# Side-chain edits in a nanobody against an HxlR family regulator

The target was an HxlR family transcriptional regulator from Eubacteriales: MIHIEQETYDCPVEALANLLGKKWIATIICTIKNEKKRFGELEKELDGCTRKMLTQQLDLLMKQEIVLNQKEVNGNSIESHYYLSEKGLTLLPLVEEMIAWGSNNLKCDKSGRY

The starting binder was a nanobody (VHH): EVQLVESGGGVVQPGGSLRLSCAASGFTFSNYLMYWYRQAAGIERELIASINRVGRANYVDSVKGRFTISRDNSENTMYLQMNSLRAEDTGLYYCAKDLKGLGIVPDDFELDLYWGQGTLVTVSS

Computed backbone of the complex, before any changes:
Amino acid sequence: MIHIEQETYDCPVEALANLLGKKWIATIICTIKNEKKRFGELEKELDGCTRKMLTQQLDLLMKQEIVLNQKEVNGNSIESHYYLSEKGLTLLPLVEEMIAWGSNNLKCDKSGRY
Amino acid sequence: EVQLVESGGGVVQPGGSLRLSCAASGFTFSNYLMYWYRQAAGIERELIASINRVGRANYVDSVKGRFTISRDNSENTMYLQMNSLRAEDTGLYYCAKDLKGLGIVPDDFELDLYWGQGTLVTVSS
């Protein structure tokens, strides 16, 4: 049994598709990549993603151990940085292929929506 | 009930070593970022090291290369190995736990922490 947001799935493909189909999840993974990002950096790079939504989706990704948090000391300040775990890094190329396939094979409307 | 119990403090000469332990109970230890703080007399507590869920550590400059934070999630224990100790390292050393395990802290630098009782380290000749 595979658990996402208190839901259970019998099929690994269904579980993964449900996770990646949630709003902003795939975009967050691709925005972080091999870097580390502060919350404010993600907020700026994800145009249209509310602070509440970003918080919710980062929490989900951390519960799935796809994203990790680290506190870094910078002088007298403590900064929270988000980065992809080893598991998240293995997921990244799959997400990139999904984006490429969708861009090439799915039609969007005049405003760029699918 | 959340408990953090520090141990391993003592009196040591400059250049010496100590290993501090923090025994944790009452929460799922592996879900939390953990911290070491120290407090010299008359000074506010200062963060000296942090460690995330997978053991990735960060240190203030004054202890880099001398101190090593680590954790054993199977034993619910965090450690601080302190080498090349100096007189200015004297103080009360606290283990601290983030109150939000998997929670998100925006770019502001507010930490909500639960503290242990501390263990005293005295470096004197």

The site considered here combined a helical surface of the target, including F39, T55, D59, M62 and K63, with strand residues L68 to V73, I78, S80, Y82 and Y83, and loop residues K36 and E65. Numbering ran sequentially along each chain, without an antibody scheme.

All structures and outcomes described here were predicted by a model, and none was measured. Each trial edited the template, meaning the best design so far. The first template was the starting nanobody, which had no reliably predicted position on the target.

## Trial 1: D107T and L111E

D107T removed a negative charge from CDR3, and L111E added one in place of a hydrophobic side chain. Neither original residue had assignable contacts. Benchmarked against the template, the variant ranked lower for predicted binding. It too lacked a dependable pose, so contacts could not explain the decline.

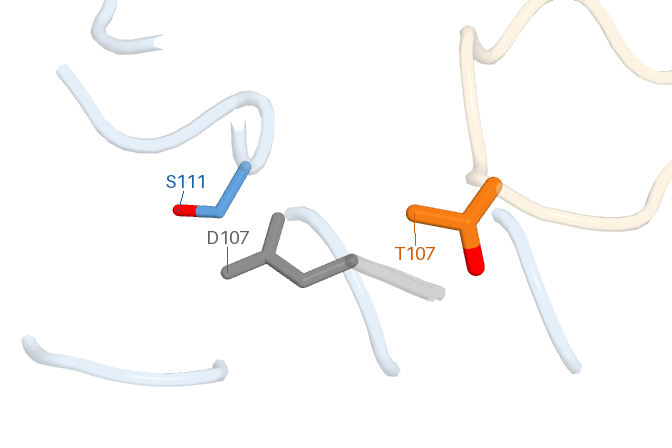
D107T near target S111, with the old binder laid onto the new pose, the old side chain in gray, the new in orange and the target in blue. The close-ups each come from a single predicted structure, whose polar contacts are dashed; the text goes by what most predictions agree on, which may be fewer bonds.

## Trial 2: L102Y

L102Y replaced a CDR3 leucine, whose partners were unknown, with an aromatic residue. Its predicted effect was to improve binding, and the variant became the template. The complex was now well defined, with Y102 resting against target M62 and K63. A broad ring probably suited the flexible methionine and the hydrocarbon stem of the lysine.

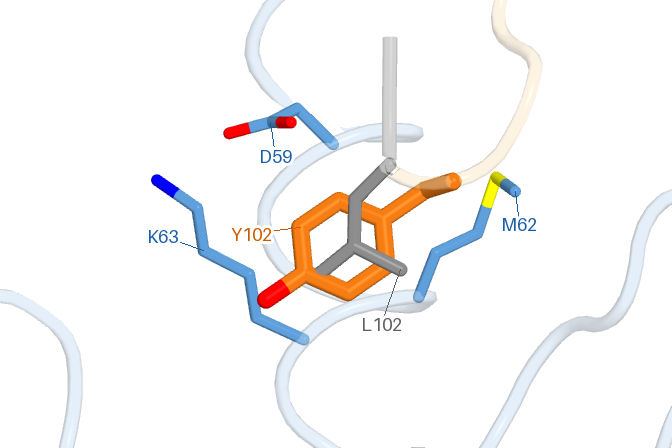
L102Y beside target D59, M62 and K63.

## Trial 3: R53K and Y102F

R53K changed a CDR2 arginine that hydrogen-bonded to the target's M62 backbone and formed a salt bridge with its E65. Y102F removed the hydroxyl from the ring lying on target M62 and K63. With both swapped in, the nanobody ended up a far weaker predicted binder and could no longer be placed reliably. Lysine may have failed to reproduce arginine's hydrogen-bonding geometry, although the edits were not separated.

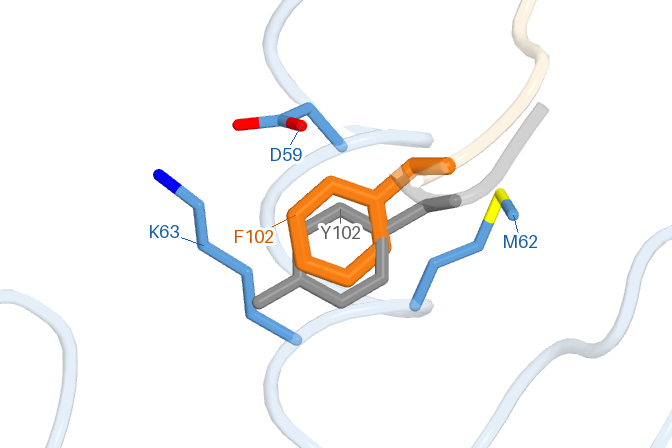
Y102F beside target D59, M62 and K63.

## Trial 4: D98Y and Y102R

In CDR3, D98Y enlarged a residue that grazed target K71, and Y102R replaced the ring on target M62 and K63. Against the template, this variant ranked far lower for predicted binding. Its pose was uncertain. Arginine may have been repelled by target K63, but the added bulk at binder position 98 could also have contributed.

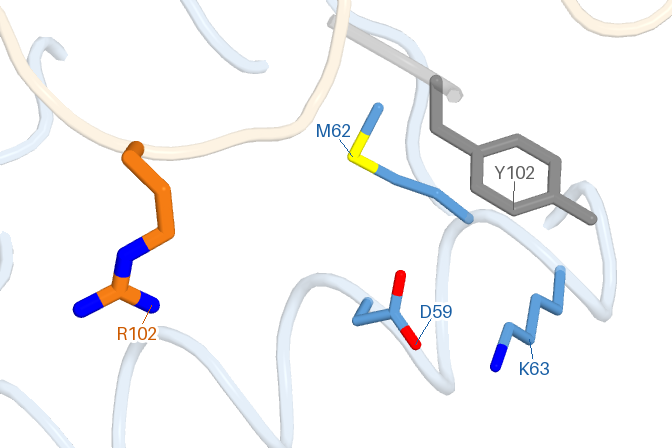
Y102R, with the variant laid onto the earlier design's pose, near target D59, M62 and K63.

## Trial 5: Y102D

Y102D alone exchanged the ring on target M62 and K63 for a short acid. The effect was to reduce predicted binding sharply, leaving no trustworthy pose. Any attraction to target K63 apparently could not repay the loss of nonpolar surface against the methionine.

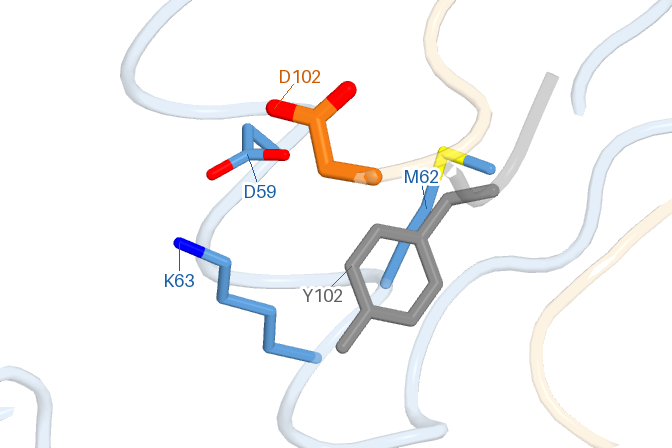
Y102D, with the variant laid onto the earlier design's pose, near target D59, M62 and K63.

## Trial 6: N52Q and L111Y

N52Q lengthened a CDR2 amide that hydrogen-bonded to the target's N69 backbone and to its Y83. L111Y enlarged the CDR3 leucine resting on target I78. These swaps left a much weaker predicted binder with no settled orientation. Glutamine may have overshot its partners, or tyrosine may have crowded target I78.

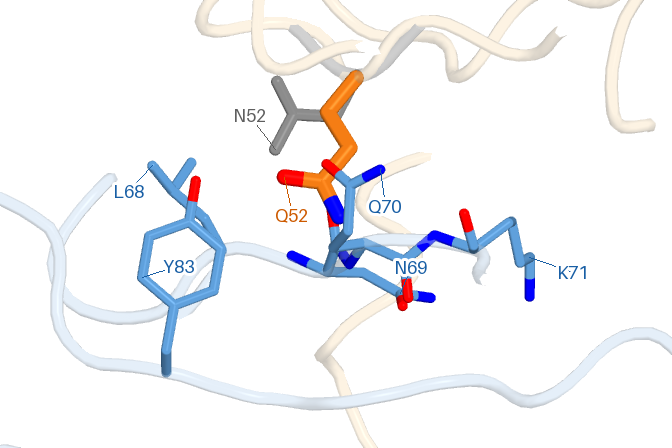
N52Q among target L68, N69, Q70, K71 and Y83.

## Trial 7: N58S

N58S shortened a CDR2 residue that lay against target E72 and hydrogen-bonded to the backbone of target V73. Compared with the template, the variant ranked higher for predicted binding, and N58S was carried forward with L102Y. Serine kept the same partners, so the contacts did not explain the gain, though a smaller polar group may have fitted the strand more easily.

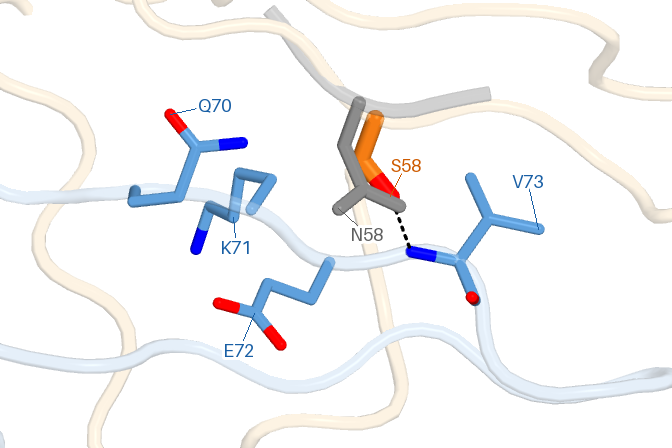
N58S alongside target Q70, K71, E72 and V73.

## Trial 8: R56N

R56N replaced a CDR2 arginine that leaned on target Q70 and Y83, close to the positive charge of target K36. It did essentially nothing to predicted binding, and the template was retained. N56 hydrogen-bonded to target Y83. That bond and the relief of charge repulsion may have offset the lost packing.

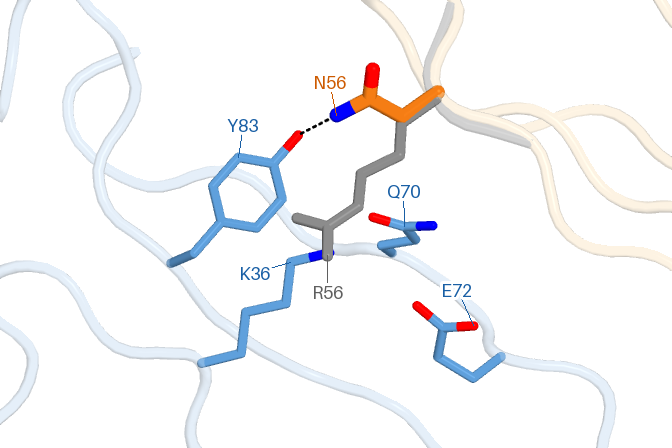
R56N near target K36, Q70, E72 and Y83.

## Trial 9: R56D and I104A

R56D reversed the charge near target K36, Q70 and Y83, while I104A trimmed a CDR3 side chain touching target D59 and M62. With both in place, the nanobody was predicted to bind much like the template, and neither was kept. D56 hydrogen-bonded to target Y83. A104 met target T55, L58 and Y82, and its backbone bonded to target D59, but binder G103 lost its bond to target K71. CDR3 seemed to have shifted, trading some contacts for others.

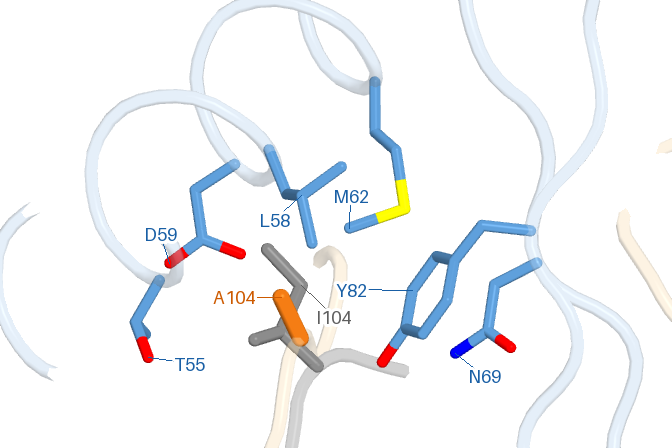
I104A among target T55, L58, D59, M62, N69 and Y82.

## Trial 10: N52D and Y102L

N52D made an acid of the amide that bonded to target N69 and Y83, and Y102L returned the residue on target M62 and K63 to leucine. Benchmarked against the template, the variant ranked far lower for predicted binding. No reliable complex emerged. Undoing the favorable tyrosine edit probably contributed, and a charged aspartate side chain could not have donated a hydrogen bond to the target backbone.

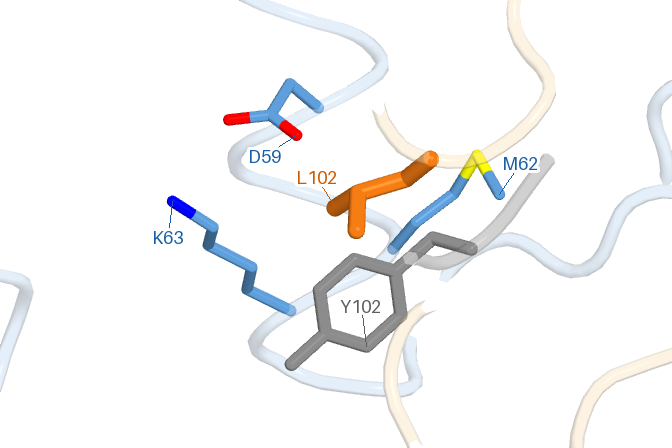
Y102L beside target D59, M62 and K63.

## Trial 11: L111V

L111V shortened the CDR3 leucine in contact with target I78. Its effect, relative to the template, was to reduce predicted binding. V111 made no persistent contact with the target, suggesting that hydrophobic character was insufficient without leucine's reach.

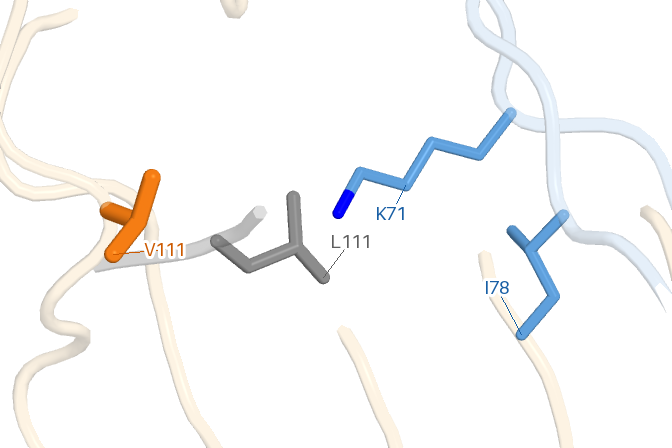
L111V near target K71 and I78.

## Trial 12: V54Y and I104L

V54Y enlarged the CDR2 valine on target L68, and I104L moved the branch point of the side chain on target D59 and M62. With these swapped in, the nanobody ended up a far weaker predicted binder whose placement was unresolved. Crowding by the tyrosine was plausible, but a poor fit of leucine could not be excluded.

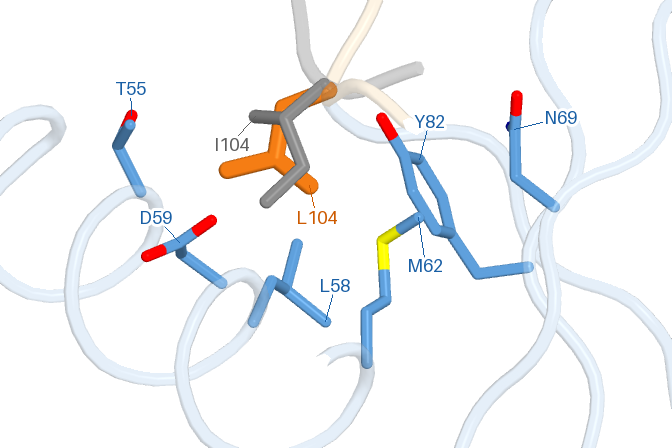
I104L among target T55, L58, D59, M62, N69 and Y82.

## Trial 13: Y102F and I104V

Y102F removed the hydroxyl from the ring on target M62 and K63, and I104V shortened the residue on target D59 and M62. The variant ranked about equally with the template for predicted binding and was not adopted. F102 kept the tyrosine's partners, while V104 touched target T55 and M62. Binder A57 gained a backbone hydrogen bond to target Q70, and binder R53 lost its salt bridge to target E65. The hydroxyl thus appeared dispensable, making R53K the likelier cause of the loss in trial 3.

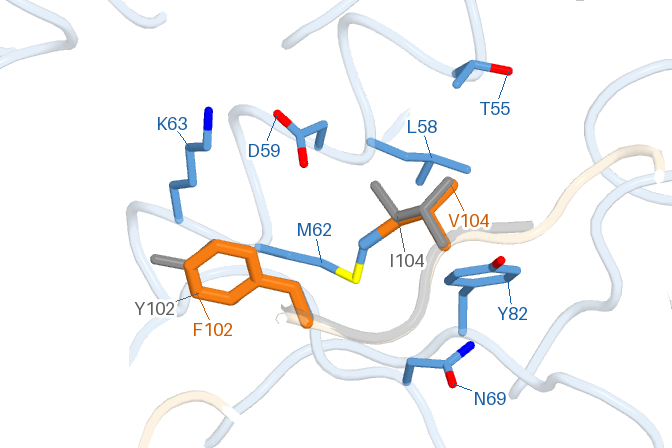
I104V and Y102F near target T55, D59, M62, K63 and Y82.

## Trial 14: S50Y

S50Y put a large ring in place of a CDR2 serine that hydrogen-bonded to the backbone of target K71. The edit greatly reduced predicted binding. No convincing pose remained, probably because tyrosine could not fit where serine had approached the strand so closely.

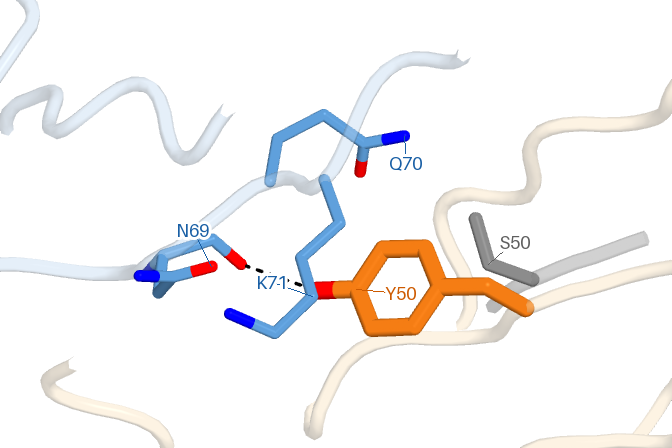
S50Y alongside target N69, Q70 and K71.

## Trial 15: G103Y

G103Y added a side chain to a CDR3 glycine whose backbone hydrogen-bonded to target N69 and K71. The swap produced a far weaker predicted binder. Y103 lay against target D59 and K63, but the backbone bonds were gone. They may have depended on a close approach or a loop conformation that glycine allowed.

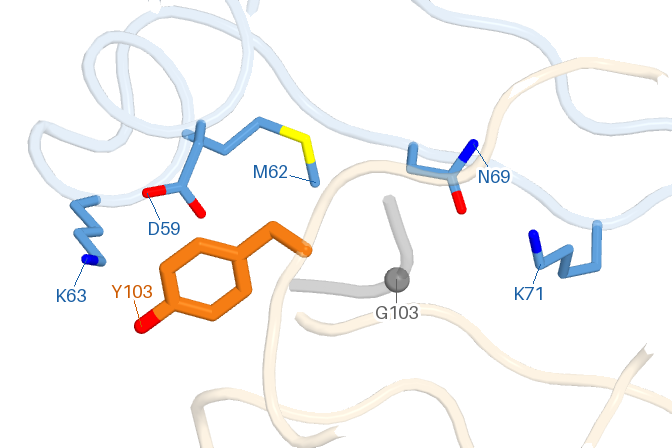
G103Y among target D59, M62, K63, N69 and K71.

## Trial 16: S50R and A57H

In CDR2, S50R replaced the serine bonded to the target's K71 backbone, and A57H enlarged an alanine that brushed target Q70. Against the template, the variant ranked far lower for predicted binding, and its position was poorly defined. As with S50Y, bulk at position 50 was a likely cause, perhaps compounded by positive charge near target K71. The histidine's share was unknown.

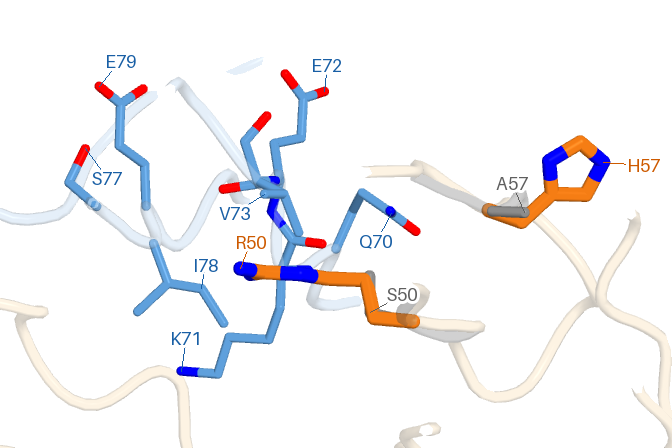
S50R and A57H, with the variant laid onto the earlier design's pose, near target Q70 to V73 and S77 to E79.

## Trial 17: G101P and D108E

In CDR3, G101P replaced a glycine with no lasting target contact. D108E lengthened an aspartate that formed a salt bridge with target R38 and rested on target S80. Together they improved predicted binding, and both entered the template.

P101 also lacked a stable partner, and E108 gave up the aspartate's contacts for glancing ones with target F39 and R51. Binder A57 gained a backbone hydrogen bond to target Q70. These changes did not clearly explain the improvement. Proline may have stiffened the loop favorably, but neither edit was tested alone.

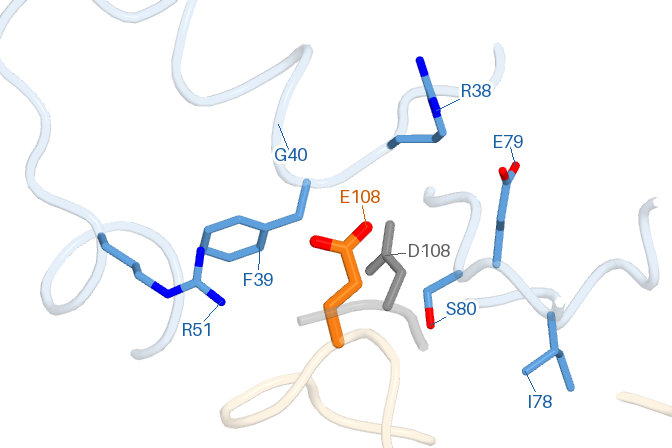
D108E near target R38, F39, R51 and S80.

## Trial 18: G103L

G103L placed a branched hydrophobic side chain on the glycine whose backbone bonded to target N69 and K71. With leucine swapped in, the nanobody ended up a weaker predicted binder than the new template. L103 lost those bonds and only skimmed target M62, N69, K71 and Y82. Binder I104 gained packing against target F39, T55 and Y82, apparently too little to compensate.

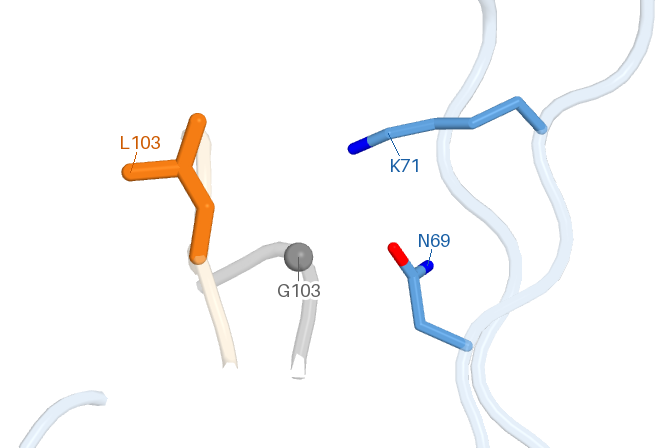
G103L beside target N69 and K71.

## Trial 19: G103K

G103K replaced the same glycine, bonded to target N69 and K71, with a long cationic residue. Benchmarked against the template, the variant ranked far lower for predicted binding. K103 made the same faint contacts as leucine, again without the backbone bonds. Binder I104 gained contact with target F39 and T55, and the binder's V105 backbone bonded to target Y82, but binder L111 left target I78. Repulsion from target K71 may have added to the cost of losing glycine.

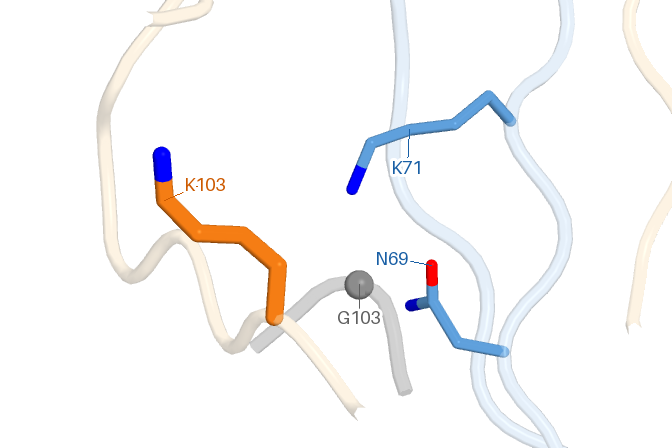
G103K beside target N69 and K71.

## The final template

The best design overall came from trial 17 and carried N58S, G101P, L102Y and D108E. It ranked far above the start for predicted binding and had a confidently modelled interface.

Its sequence was: EVQLVESGGGVVQPGGSLRLSCAASGFTFSNYLMYWYRQAAGIERELIASINRVGRASYVDSVKGRFTISRDNSENTMYLQMNSLRAEDTGLYYCAKDLKPYGIVPDEFELDLYWGQGTLVTVSS

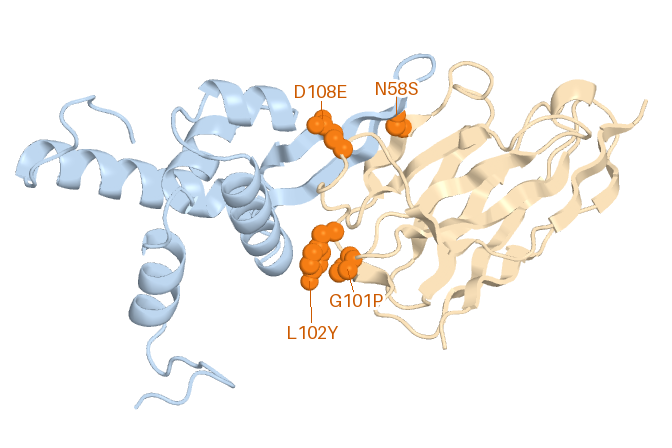
The whole final complex, with the target in pale blue, the binder in pale orange and the side chains that differ from the start as orange spheres.

## What the predictions favored

Along the target strand from L68 to V73, the predictions favored compact polar CDR2 residues able to hydrogen-bond to backbone, namely S50, N52 and S58. Binder V54 covered target L68, while binder R53 reached target M62 and E65. The case for N52, R53 and V54 rested only on contacts and paired edits. Binder position 56 was more permissive, accepting asparagine and, alongside I104A, aspartate. Binder L33 and Y35 lay against target K71, and framework residues L47 and V60 against target V73, but none of these was varied.

In CDR3, the predictions favored an aromatic ring at 102 against target M62 and K63, glycine at 103 for backbone bonding, and leucine at 111 to reach target I78. Binder I104 and V105 supplied further packing, with smaller residues tolerated at 104 in paired edits. P101 and E108 were supported only as a pair.

The changes to avoid in the binder were bulk at 50, loss of the ring at 102, shortening at 111 and replacement of G103. In these models, new packing never made up for losing that glycine's hydrogen bonds to the target strand.